Target, a DUF2969 domain-containing protein from Lactobacillaceae: MARREKNVEIFEEEKMVNGNIVLELKTEKNELGSVRQDGNRFVVLLPNGETFKASSQKEAINILIRDYHLHRVN

Starting nanobody: QLQLVETGGGLVKPGGSLRLSCVVSGFDISDYDMAWVRQAPGKELEWVSSISDGGSTTYYEDSVKGRFTISTDNAKNTLYLQMSSLKPEDTAVYYCARYIILRGILYIYHWGQGTQVTVSS

Co-folded model of the target and the binder:
Amino acid sequence: MARREKNVEIFEEEKMVNGNIVLELKTEKNELGSVRQDGNRFVVLLPNGETFKASSQKEAINILIRDYHLHRVN
Amino acid sequence: QLQLVETGGGLVKPGGSLRLSCVVSGFDISDYDMAWVRQAPGKELEWVSSISDGGSTTYYEDSVKGRFTISTDNAKNTLYLQMSSLKPEDTAVYYCARYIILRGILYIYHWGQGTQVTVSS
């Protein structure tokens, strides 16, 4: 179980950007990036400007969280 | 619109029972790992129970094992926590949440406003 390890709280916020609904993910200190739906795909935007495409919102969110986890270095 | 709405909390005497419900809209709970977490006054957020693998695997924090049961009703897109043998230390605001575990870190990335559970003699 993860009782001894820190929990990381990630906040989701919907915003309107250029007429599109965008889901932004962040912690208290850091932005993780955003997800917007593009037809049948989801476009993931990282804070550094890189983009990825995902086939589901779940996959898109996982990309953001995994990227954040890897860039924490440990 | 993504929403999680927790209900079912209340005041109950020690030894009592409550069933918490979390009605979800905007995503299918069967596609995600779902959890109940709680926060008592002045304390850190505590993981309580989770359900993963499309509902087939359940996990419980040691202090609630044998007393709490997590379950889902996918047709109603609803997550449940059946609590029994309640103790004063179970007093908290309970939240349902989506989560991911990576290298032992729990990432909680969506939860509702919570429902208050108060266990008092």

The site paired a mostly extended target segment, E5 to E12, with a helical face running from Q57 to V73. It mixed hydrophobic residues (V8, I10, I61, I65) with charged ones (E12, K58, R66, R72). Numbering is sequential along each chain rather than by an antibody scheme.

All structures and outcomes here are computed predictions, untested by experiment. Each trial mutated the best design so far, called the reference. The first reference was the starting nanobody, which had no reliable pose on the target.

## Trial 1: I100F

Set against the reference, I100F was about equal in predicted binding and was not kept. Enlarging this CDR3 side chain left the pose unresolved.

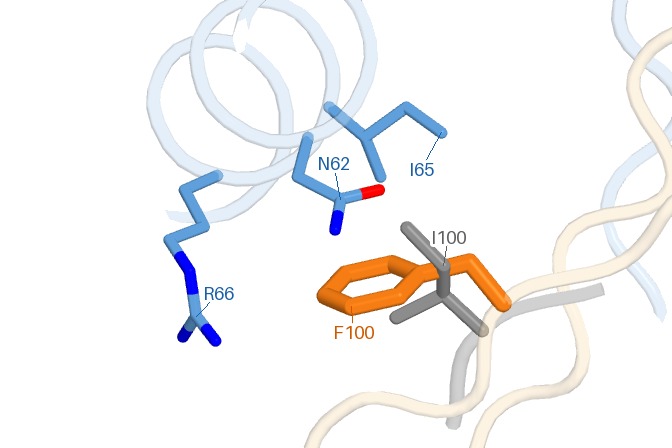
I100F near target N62, I65 and R66, with the old side chain gray, the new one orange and target residues blue. Here and below, any dashes link polar atoms that lie close in one sampled model; some don't hold up in repeat predictions, and the text doesn't count them.

## Trial 2: Y109F

In predicted binding, Y109F was an improvement and became the reference. A defined pose emerged, with F109 in CDR3 nestled against target I10, E12, I61 and I65. The mutation removed only a hydroxyl, which was probably costly to bury among three isoleucines.

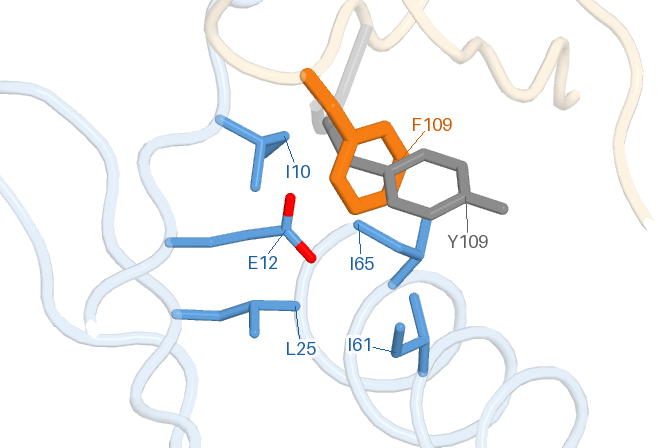
Y109F among target I10, E12, I61 and I65.

## Trial 3: Y32F+R98F

With Y32F+R98F, modelled affinity was lowered. Y32 in CDR1 had rested against target K58 and hydrogen-bonded to its backbone, while R98 in CDR3 had formed a salt bridge with target E12. Phenylalanine side chains offer neither polar interaction, so either loss could explain why the pose became uncertain.

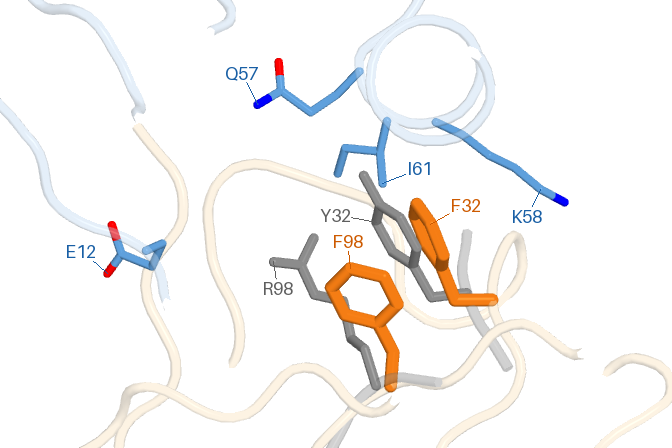
Y32F+R98F near target E12, Q57, K58 and I61.

## Trial 4: G104E+Y107D

Introducing G104E+Y107D gave much looser predicted binding. In CDR3, G104 had only grazed target E5 and K6, but Y107 had covered target V8, I10, I65 and Y68 and hydrogen-bonded to H69. No dependable pose remained. A short, charged aspartate probably suited that nonpolar surface poorly, though G104E may have contributed.

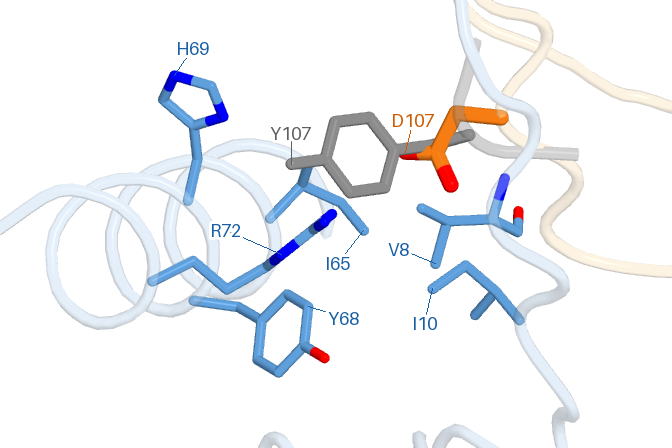
Y107D overlaid on the reference pose, with target V8, I10, I65, Y68 and H69.

## Trial 5: S50F

S50F was flagged as making little difference to predicted affinity and was not kept. Neither residue at this CDR2 position touched the target consistently. Elsewhere, binder D53 lost its salt bridge to target K58 and binder I105 its contact with target V8, at no evident cost.

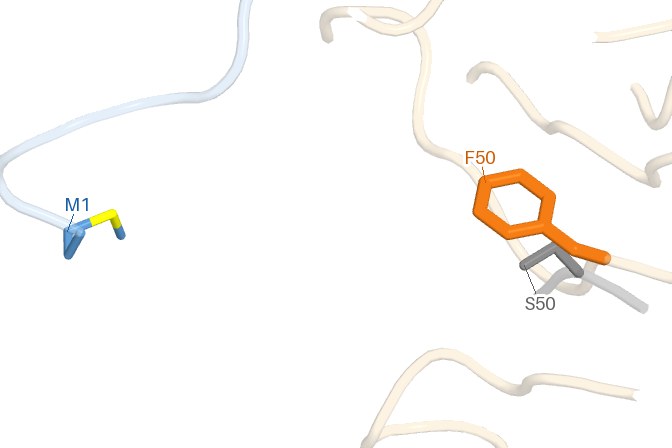
S50F with target M1.

## Trial 6: G104L+F109R

Compared with the reference, G104L+F109R was far inferior in computed binding and could not be placed reliably. Binder G104 had made only glancing contact, whereas F109 had sat among target isoleucines. Burying a charge there was the likelier problem, although the two mutations were not separated.

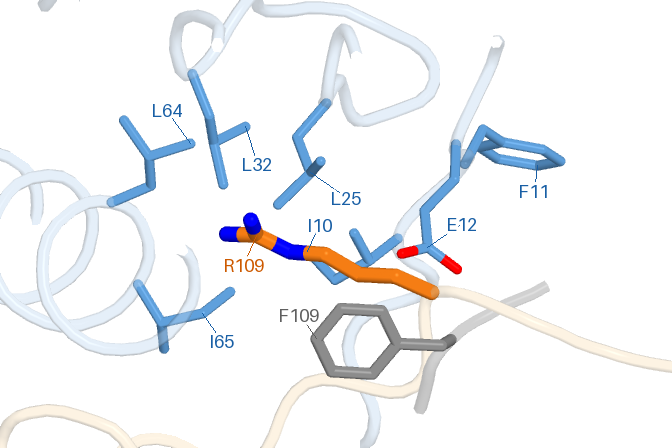
F109R overlaid on the reference pose, with target I10, E12, L25 and I65.

## Trial 7: Y59R+I108N

For predicted binding, Y59R+I108N was a step backward, leaving the pose in doubt. Y59 in CDR2 had no lasting contact. I108 in CDR3 had leaned on target N7 and made backbone hydrogen bonds with V8 and I10. Asparagine favors strand geometry less than isoleucine does and may have unsettled that pairing.

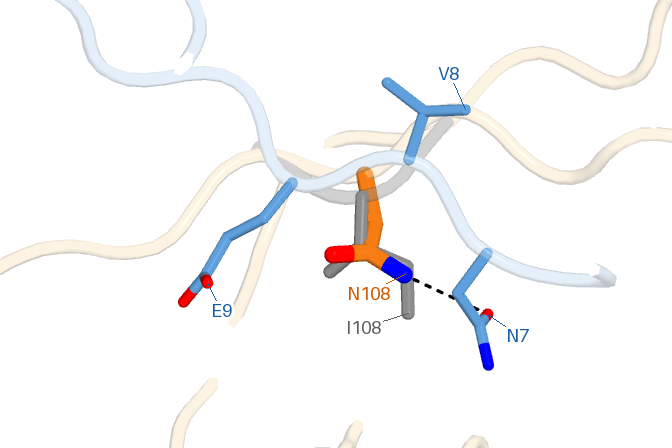
I108N beside target N7, V8 and E9.

## Trial 8: I105E+Y107E

Relative to the reference, I105E+Y107E lowered the expected affinity. Both CDR3 residues had lain against target V8, and the variant had no clear pose. Losing the binder's Y107 ring, which spanned target strand and helix, was a plausible cause, but the share due to I105E was unknown.

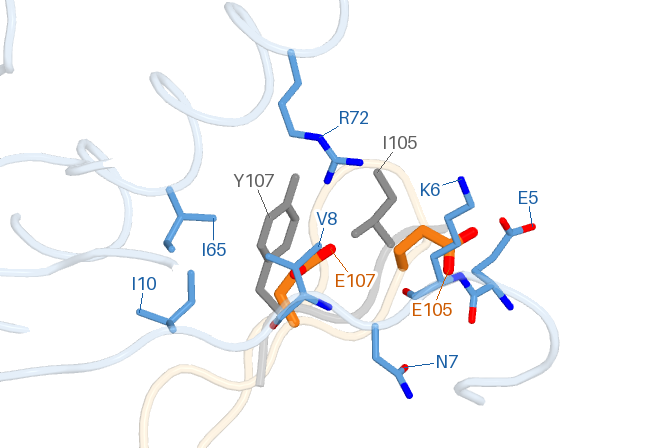
I105E+Y107E overlaid on the reference pose, with target K6, V8, I10, I65 and R72.

## Trial 9: R98N+Y107F

Once R98N+Y107F was introduced, modelled binding loosened greatly and the pose became unreliable. The binder kept its ring at 107 but lost the hydroxyl available to target H69, along with the charge that paired with target E12. This suggested that at least one of those polar groups mattered.

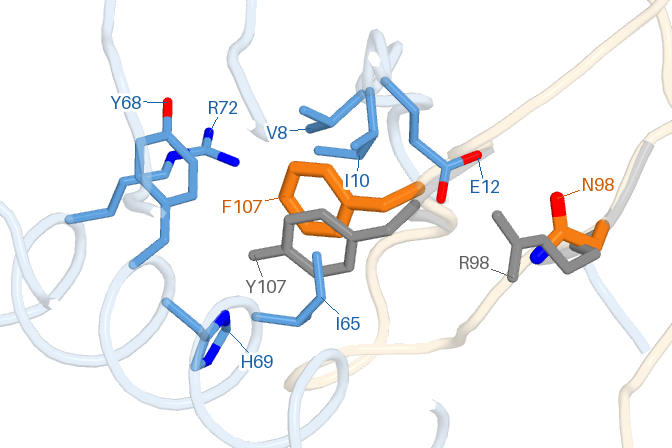
R98N+Y107F overlaid on the reference pose, with target I10, E12, I65 and H69.

## Trial 10: Y99D+F109Y

Y99D+F109Y was flagged for a large predicted affinity loss, with no settled pose. Y99 in CDR3 had made no consistent contact, while F109Y returned a hydroxyl to the target's isoleucine cluster. Undoing trial 2 could account for the result, though Y99D may have added to it.

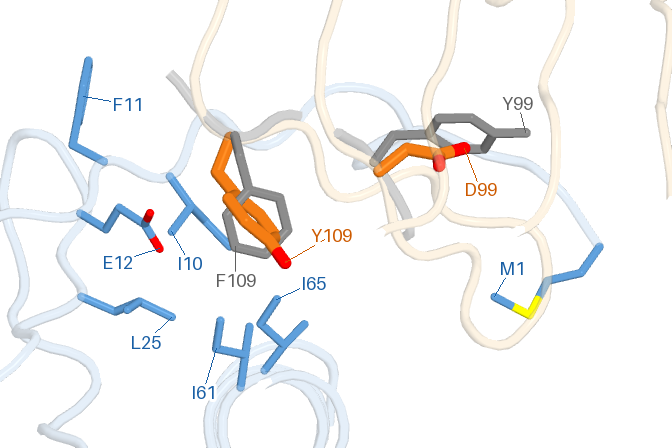
Y99D+F109Y with target M1, I10, E12, I61 and I65.

## Trial 11: F109L

Against the reference, F109L was far inferior in predicted binding. Leucine kept the position hydrophobic, yet the pose was no longer well defined. Target I10, I61 and I65 apparently called for the size and flat shape of a phenyl ring.

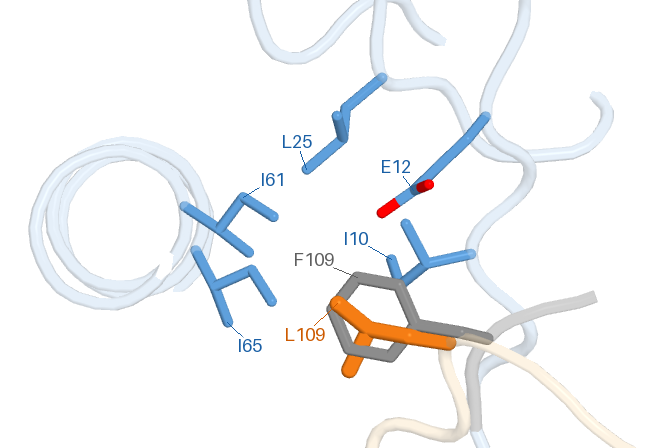
F109L among target I10, E12, I61 and I65.

## Trial 12: Y32K+F109L

In computed binding, Y32K+F109L was a long step backward, without a trustworthy pose. Y32K put a positive charge where the binder had met target K58, inviting repulsion. However, F109L alone had already caused a large loss, so the lysine's effect could not be judged.

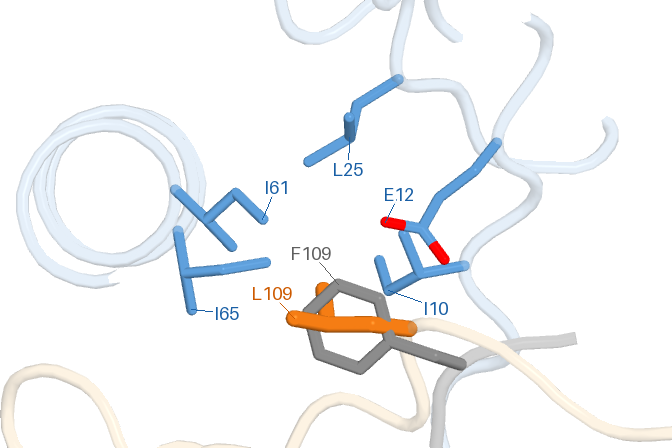
F109L overlaid on the reference pose, with target I10, I61 and I65.

## Trial 13: G26Q+Y107V

With G26Q+Y107V, predicted affinity fell sharply and the binder's placement became uncertain. G26 in CDR1 had merely brushed target Q57. Valine at 107 was probably too short to reach from target V8 to Y68 and H69 as tyrosine had, although G26Q was not tested separately.

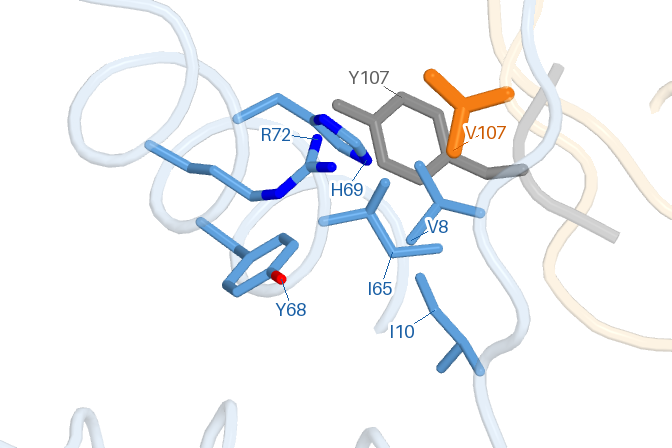
Y107V near target V8, I10, I65, Y68 and H69.

## Trial 14: Y99W

Introducing Y99W led to looser modelled binding and an unresolved pose. Binder Y99 had no persistent partner on the target, so the contacts did not explain this result.

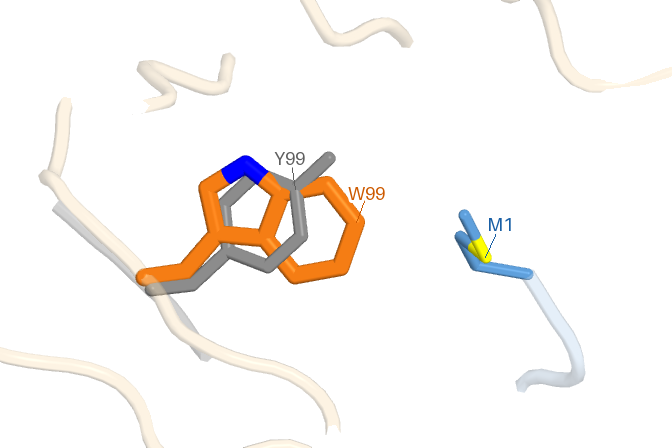
Y99W with target M1.

## Trial 15: L102F

L102F was flagged for a predicted affinity gain and became the reference. L102 in CDR3 had contacted target H69, and F102 reached R66 as well, suggesting that the ring covered the helix better.

Elsewhere, binder D33 gained a salt bridge with target K58, and binder I105 shifted from target V8 to H69. Binder Y32 stopped packing against target K58, and binder H110 lost its backbone hydrogen bond to target I10.

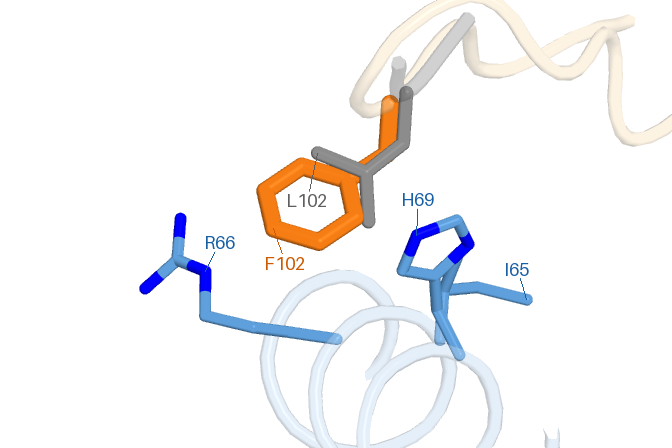
L102F beside target I65, R66 and H69.

## Trial 16: I100F+R103G

Set against the reference, I100F+R103G was superior in predicted binding and was carried forward. Binder I100 had touched only target I65, whereas F100 spread across N62, I65 and R66. R103G, also in CDR3, gave up most of its contact with target H69. Binder Y32 and I105 regained their packing against target K58 and V8, respectively.

I100F alone had not helped in trial 1. The ring may have needed an established pose, or the glycine may have relaxed the loop, so neither mutation could take sole credit.

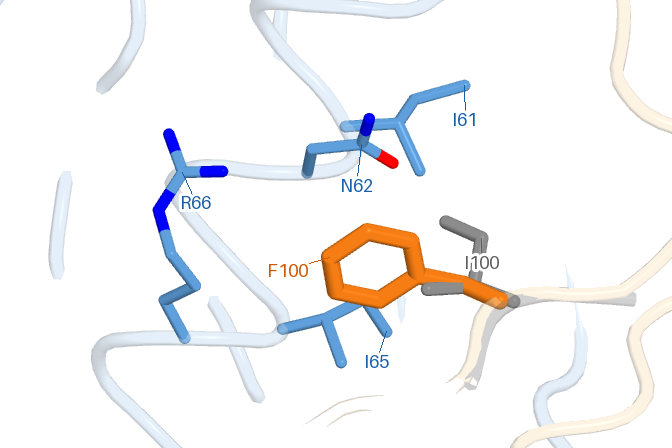
I100F against target I61, N62, I65 and R66.

## Trial 17: Y99A+I105D

In predicted binding, Y99A+I105D was a large improvement and became the reference. Binder I105 had lain against target K6, V8 and H69. D105 left V8 but kept the other two, adding a hydrogen bond to H69 and a salt bridge with R72. Binder Y107 also gained a hydrogen bond to target R72. Meanwhile, binder Y32 lost contacts with target Q57 and K58, and binder H110 lost a hydrogen bond to target E12.

Aspartate plausibly suited this basic edge of the site. Binder A99, like the tyrosine before it, made no regular contact, but it could have helped indirectly.

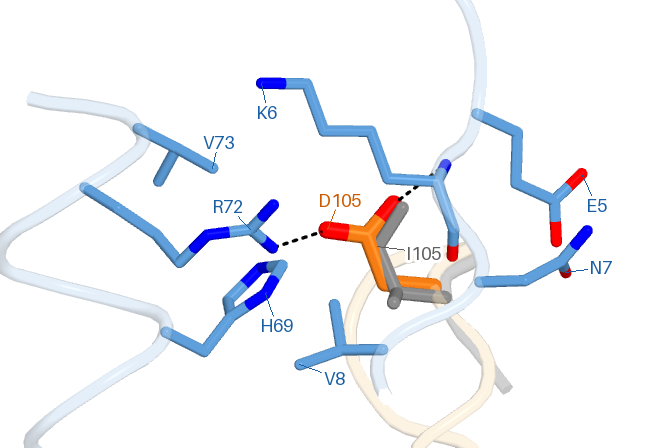
I105D among target K6, V8, H69 and R72.

## The best design

The best design overall carried Y99A+I100F+L102F+R103G+I105D+Y109F, all in CDR3. It had a confidently modelled interface and was predicted to bind far better than the start.

Final sequence: QLQLVETGGGLVKPGGSLRLSCVVSGFDISDYDMAWVRQAPGKELEWVSSISDGGSTTYYEDSVKGRFTISTDNAKNTLYLQMSSLKPEDTAVYYCARAFIFGGDLYIFHWGQGTQVTVSS

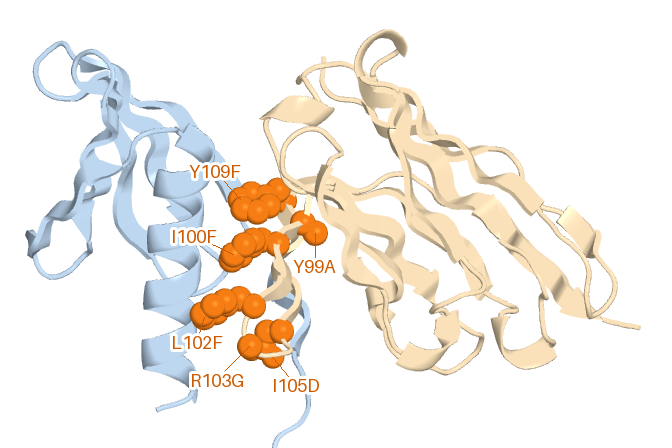
The final complex, with the target pale blue, the binder pale orange and side chains that differ from the start as orange spheres.

## What this target wants

The predictions favored a CDR3 that engaged both strand and helix. The backbone of binder L106 and I108 paired with target K6, V8 and I10. Binder 109 preferred phenylalanine against target I10, I61 and I65, while tyrosine at 107 combined broad packing with hydrogen bonds to target H69 and R72. Phenylalanines at binder 100 and 102 covered the target helix from N62 to L70.

Around this aromatic core, the favored design matched charges: binder R98 with target E12, binder D105 with target R72, and binder D33 and D53 with target K58.

The clearest choices to avoid, each isolated by a single mutation, were tyrosine or leucine at binder 109 and tryptophan at 99. The predictions also argued against replacing binder R98, Y107 or I108, or placing a charge at 109, though that evidence came only from paired mutations.